Recognition of a plasmid stabilization protein by a nanobody

The target is a plasmid stabilization protein from Pseudomonadota, with the sequence: MELIFARLAQAEIDEARRYYERQQRGLGDEFLREASLSAKRIREQPLAWQVEIEPVRRFLFNRFPYKMLYAIREERIVVLAVAHQHRDPEYWVDRIVA

The site comprises a loop from Val51 to Val56, a loop from Gln85 to Asp88, the helical stretch from Pro89 to Val97, and the strand residues Arg58, Ala71, Arg73 and Leu80.

The binder is a nanobody, with the starting sequence: QVQLVESGGGLVQAGGSLRLSCAASGFRVEYALTYWYRQAPGKEREWVAAILGGDGYTRYADSVKGRFTISRDNAKNTVYLQMNSLKPEDTAVYYCNVKRLPDITILAEYWGQGTQVTVSA

Modelled complex:
Amino acid sequence: MELIFARLAQAEIDEARRYYERQQRGLGDEFLREASLSAKRIREQPLAWQVEIEPVRRFLFNRFPYKMLYAIREERIVVLAVAHQHRDPEYWVDRIVA
Amino acid sequence: QVQLVESGGGLVQAGGSLRLSCAASGFRVEYALTYWYRQAPGKEREWVAAILGGDGYTRYADSVKGRFTISRDNAKNTVYLQMNSLKPEDTAVYYCNVKRLPDITILAEYWGQGTQVTVSA
Repeated sequence: MELIFARLAQAEIDEARRYYERQQRGLGDEFLREASLSAKRIREQPLAWQVEIEPVRRFLFNRFPYKMLYAIREERIVVLAVAHQHRDPEYWVDRIVA
Repeated sequence: QVQLVESGGGLVQAGGSLRLSCAASGFRVEYALTYWYRQAPGKEREWVAAILGGDGYTRYADSVKGRFTISRDNAKNTVYLQMNSLKPEDTAVYYCNVKRLPDITILAEYWGQGTQVTVSA
């Protein structure tokens, strides 16, 4: 099943990558590696991960305090947001309606 | 389809407590955004509390922080509002409000019929 990143989710990945690279050289690349691994695990088992707000599911990063929020639509996996784990869901819910 | 039924309202003396219930059907409360609102006579409807999504994040209006607690029982598909240290200004019709995503492109909103809470001095 194809997996795509919505434009705002792509921007969040890039913003986080730049933030971590400013903290320590190479840490931005480690963030990207974890984002890529997370996407791979979602593709392999798209229904295995916990529902946050139906039908949106979340995958929690291991090393970084981030989560990947995604849903299945029209036979594709759409990553809607890559967000800090502690942000409440209202911040991304409005992205869906727009 | 989706139904929300509030209950637990009534008459109570200032300083007392009530627990409101919002029994839901047609969706799972743990996978939606649930809010309590209230409307006093002659006033605009105002937000009171929220319990959000699978992690159960909670938020409260400043006027009720420390006195009201929102919670849910997923097995009963029911959201509660525990109201303690009630004041006459808490007198209102209390409404359960739910937002959910029947499709990732649609944010649907539902309201219950309301339950009256009256706090006497």

Residues are numbered sequentially along each chain, without an antibody numbering scheme. All structures and effects at the interface are computed, not measured. Each design is made from, and compared with, the best so far, called the reference. The starting nanobody is the first reference and has no reliably predicted binding mode.

The first design combines Y31M in CDR1 with G54N and R59N in CDR2, and calculations indicate that it disfavors complex formation. Neither it nor the reference settles convincingly on the target, so contacts cannot explain the difference. The mutations are dropped.

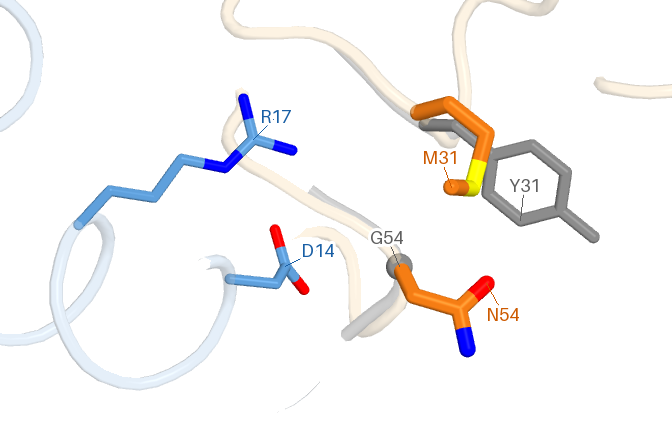
Y31M and G54N near target Asp14 and Arg17, with the old binder laid onto the new pose; in all close-ups, old side chains are gray, new ones orange and target residues blue. Only one of the repeated predictions is pictured each time, with dashes for its possible hydrogen bonds; the description keeps to bonds found in a majority of the models.

After D55F in CDR2, the binder is predicted to bind more tightly. A defined complex appears, with the new phenylalanine lying against the target's Gln50, Glu52 and Arg58. An aspartate here would plausibly be repelled by Glu52, whereas a neutral ring can cover the aliphatic stems of these polar side chains. This design becomes the reference.

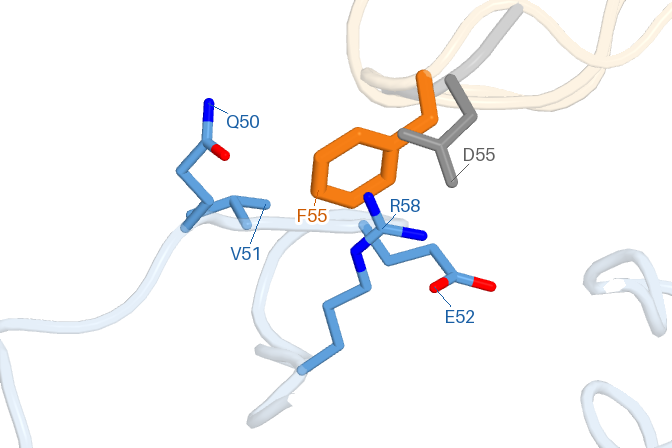
D55F with target Gln50, Val51, Glu52 and Arg58.

For Y31H in CDR1, the prediction is poorer binding. The binder's Tyr31 rests on target Val51 and Glu54 and forms a backbone-to-backbone hydrogen bond with Glu54. Histidine keeps the packing but loses the bond in this model, which may account for the decline. Tyrosine is retained.

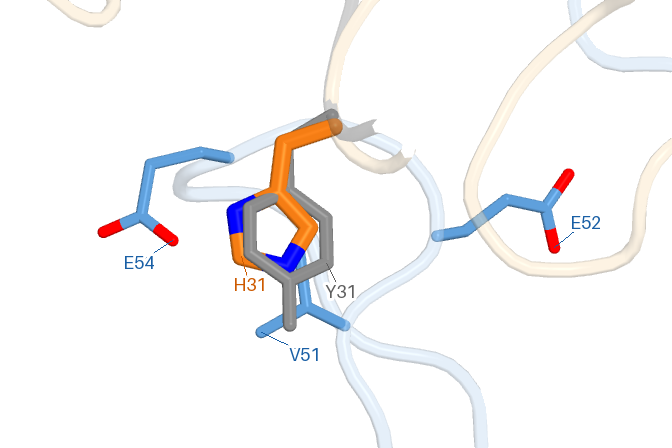
Y31H with target Val51, Glu52 and Glu54.

Calculations indicate that Y31D, G53A and F55Y together strongly disfavor complex formation. No dependable pose remains. Aspartate at binder position 31 would bring a negative charge toward target Glu54, alanine adds bulk where Gly53 skims target Glu52 and Ile53, and tyrosine adds a hydroxyl to the ring at 55. Any of these could contribute, and none is kept.

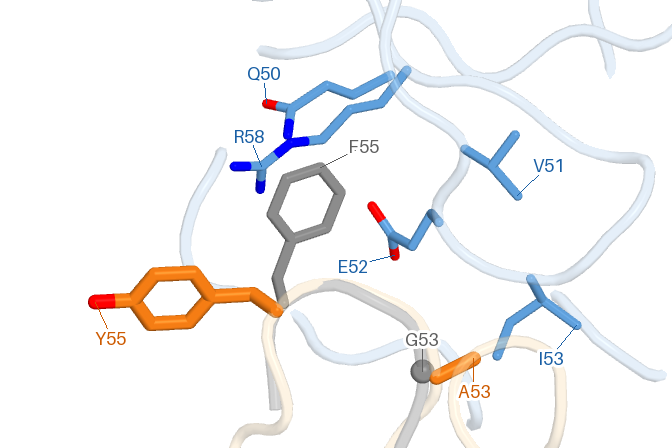
F55Y and G53A, laid onto the earlier design's pose, with target Val51, Glu52, Ile53 and Arg58.

With T105G in CDR3, the binder is expected to bind far more loosely. Thr105 lies against the target's Arg73 in the reference, and with glycine the placement of the whole nanobody becomes uncertain. This particular complex may depend on that contact or on the restraint threonine gives the loop, so threonine stays.

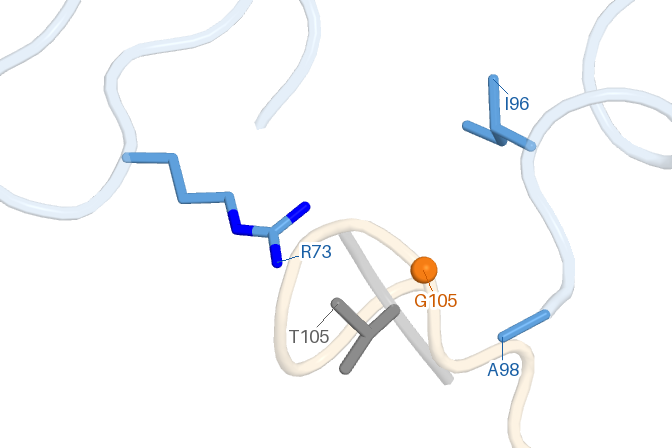
T105G with target Arg73, Ile96 and Ala98.

The predicted result of R59Y in CDR2 is much poorer binding. The binder's Arg59 forms a salt bridge with target Asp88, which a neutral tyrosine cannot reproduce, and the variant has no trustworthy pose. The charge pair probably helps to orient the nanobody. Arginine is retained.

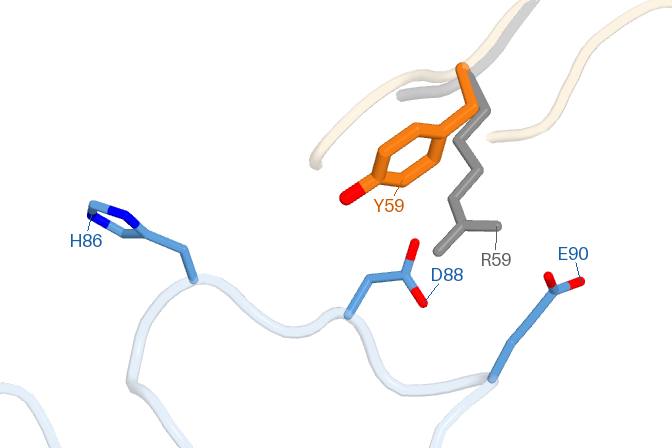
R59Y, laid onto the earlier design's pose, with target His86, Asp88 and Glu90.

Calculations indicate that A32S, Y57F and P102L, one in each CDR, strongly favor complex formation. The binder's Tyr57 donates or accepts hydrogen bonds with target Arg58, Lys67 and the backbone of Gln85, while resting on Asp88 and Pro89. Phenylalanine gives up those bonds and lies along the target from His86 through Pro89. Binder residue 32 only grazes target Ile53 before and after, residue 102 has no persistent contact, and Ile104 loses its contact with target Ala71.

Shedding the hydroxyl may let the ring seat better, and removing a proline may reshape CDR3, but the mutations cannot be credited separately. All three pass into the new reference.

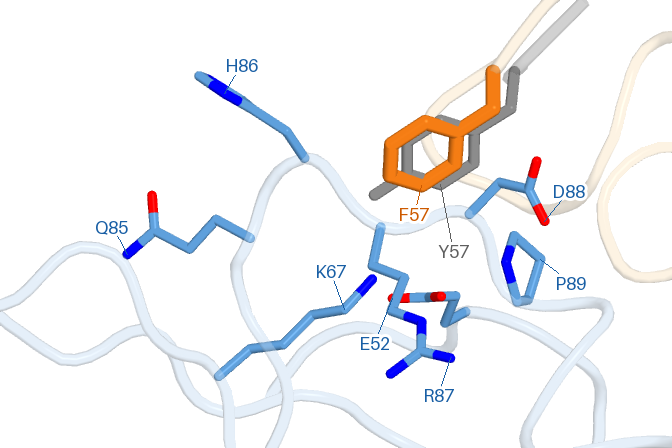
Y57F with target Lys67, Gln85, His86, Arg87, Asp88 and Pro89.

After Y31K, G54Q and I104K, the binder is predicted to bind much more weakly. The well-defined complex is lost. In the reference, the binder's Ile104 nestles against target Pro55, Arg73 and Leu80, where lysine would bring positive charge to a largely nonpolar patch beside an arginine. The binder's Gly54 makes a backbone-to-backbone hydrogen bond with target Glu52, which a side chain might distort, and the ring at 31 is also gone. The reference stands.

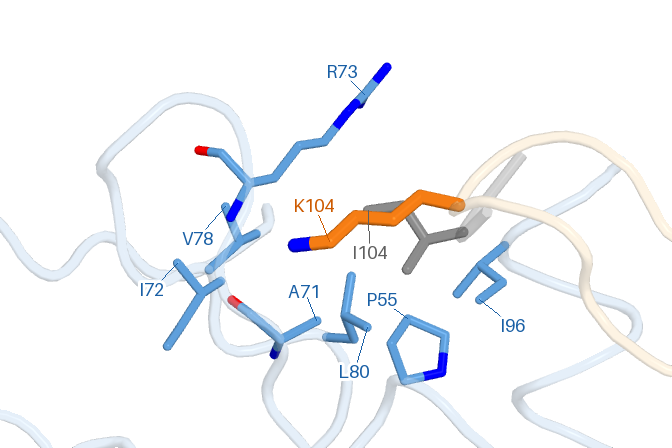
I104K, laid onto the earlier design's pose, with target Pro55, Ala71, Arg73 and Leu80.

For Y31K, F55W and L107F, the prediction is far poorer binding. Again no reliable pose emerges. The larger replacements may crowd the places where Phe55 meets target Gln50 to Glu52 and Arg58, and where Leu107 in CDR3 meets target Val93 and Val97. Lysine at 31 is shared with the previous design and is equally suspect. The set is dropped.

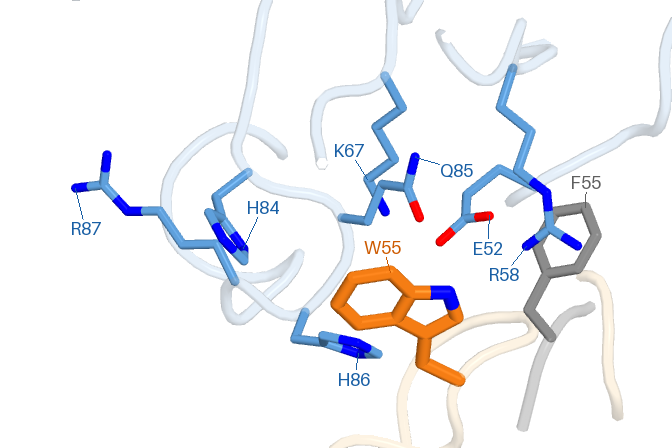
F55W with target Glu52, Arg58, Gln85 and His86.

Calculations indicate that Y31F, R59K and I106G disfavor complex formation. The mutated positions themselves explain little. Phe31 preserves the contacts of tyrosine, Lys59 keeps the salt bridge to target Asp88 and adds one to Glu90, and residue 106 only brushes target Val97 either way. Elsewhere, the binder's Leu52 loses target Asp88 and Phe55 loses target Gln50 and Val51, suggesting a shift of CDR2. The reference is unchanged.

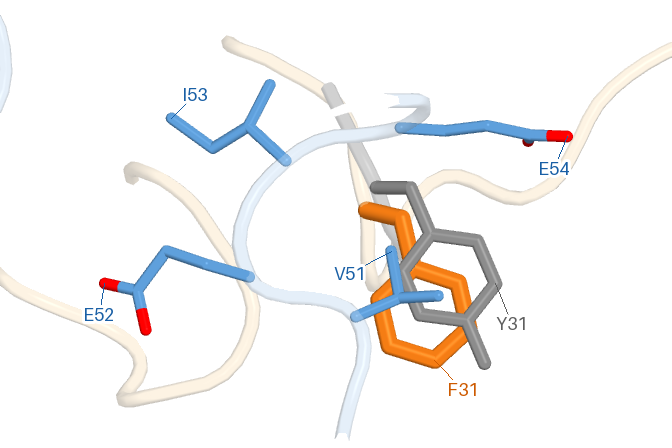
Y31F with target Val51, Glu52, Ile53 and Glu54.

With I104Y alone, the binder is expected to bind far more loosely. The compact isoleucine fits against target Pro55, Arg73 and Leu80, whereas the tyrosine variant cannot be placed with confidence. A long ring with a polar tip probably suits this patch poorly. The earlier design containing Lys104 is consistent with a preference for an aliphatic side chain, and isoleucine stays.

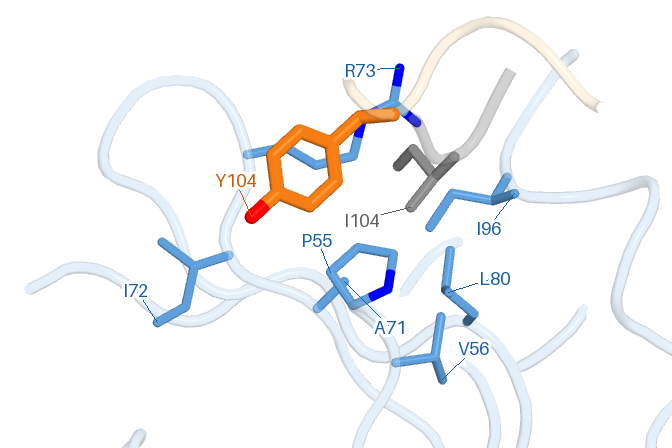
I104Y with target Pro55, Ala71, Arg73 and Leu80.

The predicted result of Y31H, F55N and F57Y is much poorer binding. His31 keeps the contacts of tyrosine, including the backbone bond. Asn55, however, makes only glancing contact with target Glu52, Arg58, Lys67 and Gln85, and Tyr57 holds target Asp88 and Pro89 but loses His86 and Arg87. The binder's Leu52 also leaves target Asp88. Reduced packing across CDR2 is the likeliest cause, and the mutations are discarded.

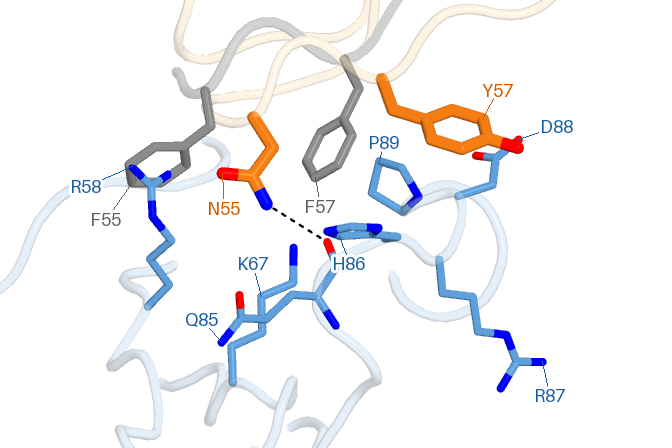
F57Y and F55N with target Arg58, Lys67 and Gln85 through Pro89.

Calculations indicate that E30S, F57W and L101F strongly disfavor complex formation. Serine gives up the faint contact of the binder's Glu30 with target Glu52. Trp57 trades target Arg87 for Gln85, while Phe101 in CDR3 adds target Glu54 and Val93 to the leucine's contacts with Ile53, Pro55 and Ile96. The binder's Phe55 loses target Val51. The contacts do not explain so large a decline, although bigger rings can touch more while fitting less well. None is kept.

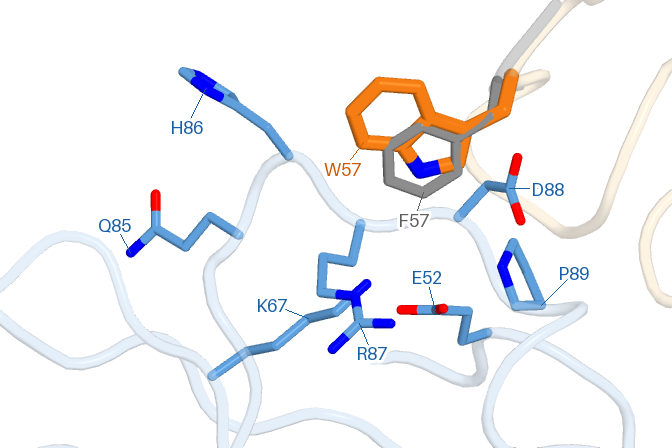
F57W with target Gln85, His86, Arg87, Asp88 and Pro89.

After Y31H alone, now made in the reference carrying Ser32, Phe57 and Leu102, the binder is predicted to bind more tightly. Histidine stays on target Val51 and keeps the backbone bond with Glu54, though it no longer packs against that residue. The binder's Phe55 leaves target Gln50 and Val51, meets His86 and gains a hydrogen bond from its backbone to Glu52, while Leu52 loses target Asp88.

The same mutation is unfavorable in the earlier reference, where the bond with Glu54 is lost. Its value therefore seems to depend on how the surrounding loops sit. This design becomes the reference.

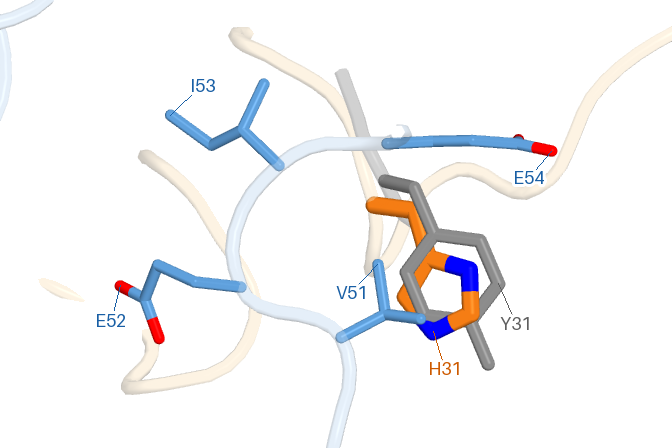
Y31H with target Val51, Glu52, Ile53 and Glu54.

For G53D, F57L and L101V, the prediction is far poorer binding. The binder's Asp53 presses against target Glu52, bringing like charges together. Leu57 keeps target Pro89 but loses Arg87 and Asp88, while Val101 holds target Ile53 and Pro55 and adds Ile96. Neighboring contacts shuffle, and the binder's Phe55 loses both target His86 and its bond to Glu52. Repulsion and the missing ring are plausible causes, and the reference stands.

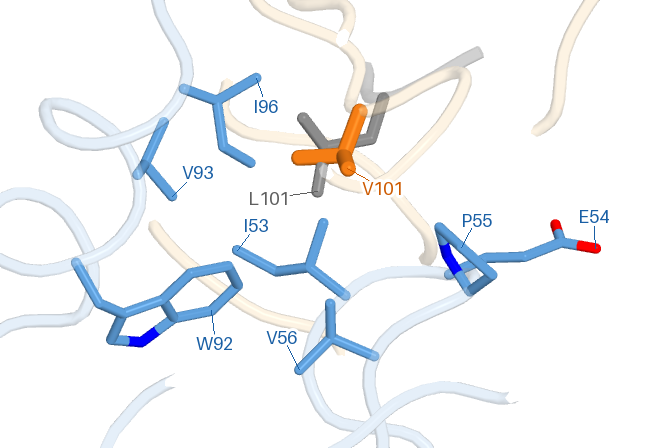
L101V with target Ile53, Pro55, Val93 and Ile96.

Calculations indicate that L52I, D103T and T105G are about neutral toward complex formation. Like leucine, the binder's Ile52 sits on target Pro89 and Glu90. Residues 103 and 105 both lose faint contacts with target Arg73, and Phe57 gains target His86. Thr105 touches the target only lightly in this reference, which may be why glycine is now tolerated, although the accompanying mutations could also compensate. The set is not adopted.

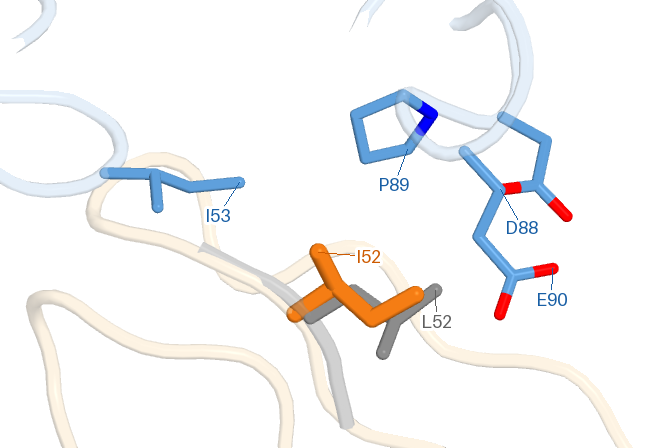
L52I with target Ile53, Asp88, Pro89 and Glu90.

With S32A, L52I and D103T, the binder is expected to bind much as before. Ile52 again preserves the contacts of leucine, while Ala32 and Thr103 give up only marginal ones with target Ile53 and Arg73, respectively. The binder's His31 regains packing with target Glu54, and Phe57 reaches target His86, without a clear net benefit. The reference is retained.

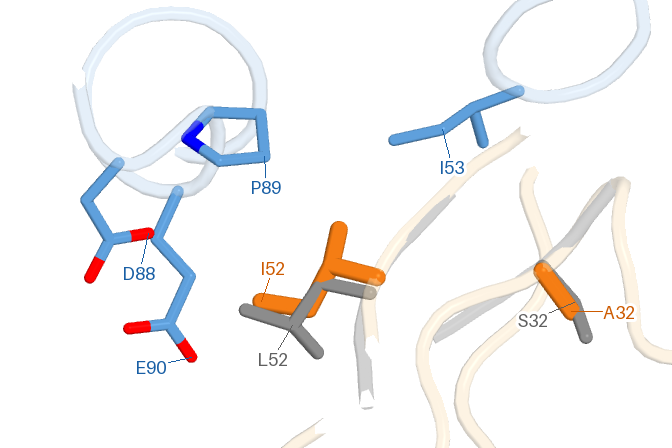
L52I and S32A with target Ile53, Asp88, Pro89 and Glu90.

The best design overall carries Y31H, A32S, D55F, Y57F and P102L. It has a confidently modelled interface and is predicted to bind far better than the starting nanobody. Its sequence is: QVQLVESGGGLVQAGGSLRLSCAASGFRVEHSLTYWYRQAPGKEREWVAAILGGFGFTRYADSVKGRFTISRDNAKNTVYLQMNSLKPEDTAVYYCNVKRLLDITILAEYWGQGTQVTVSA

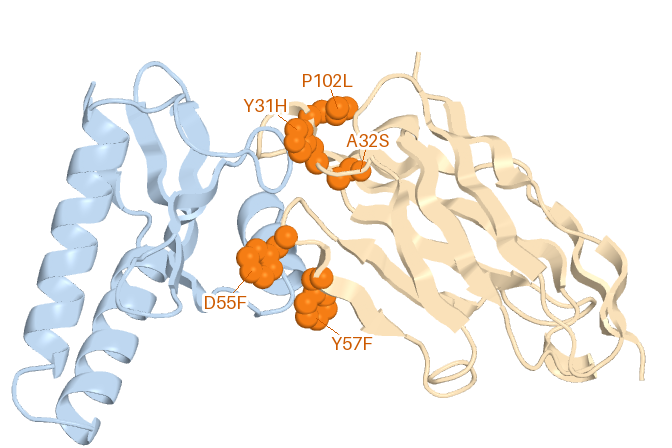
The final complex, with the target pale blue, the binder pale orange and side chains that differ from the start as orange spheres.

The predictions favor a binder that combines closely fitted nonpolar side chains with a few polar anchors. In CDR2, they favor phenylalanine at 55 against target Gln85 and His86, phenylalanine at 57 along Arg87 to Pro89, and leucine or isoleucine at 52 on Pro89 and Glu90. A positive side chain at 59, best represented by arginine, pairs with target Asp88 and Glu90, and the binder's Tyr35 also hydrogen bonds to Glu90.

The target's loop from Val51 to Pro55 is held by backbone hydrogen bonds from binder residues 31, 54 and 55. Here the models favor a ring at 31, with histidine or tyrosine preferred according to context, and retain glycine at 53 and 54. Aliphatic side chains complete the interface: the binder's Leu33 on target Ile53, Leu101 on Ile53 and Pro55, Ile104 on Pro55, Arg73 and Leu80, and Leu107 on Val93 and Val97.

The predictions argue against tyrosine at 59 or 104. With less certainty, since these mutations occur in groups or in an undefined complex, they also discourage acidic side chains near target Glu52 and Glu54, lysine at 31 or 104, and larger rings at 55, 57, 101 and 107.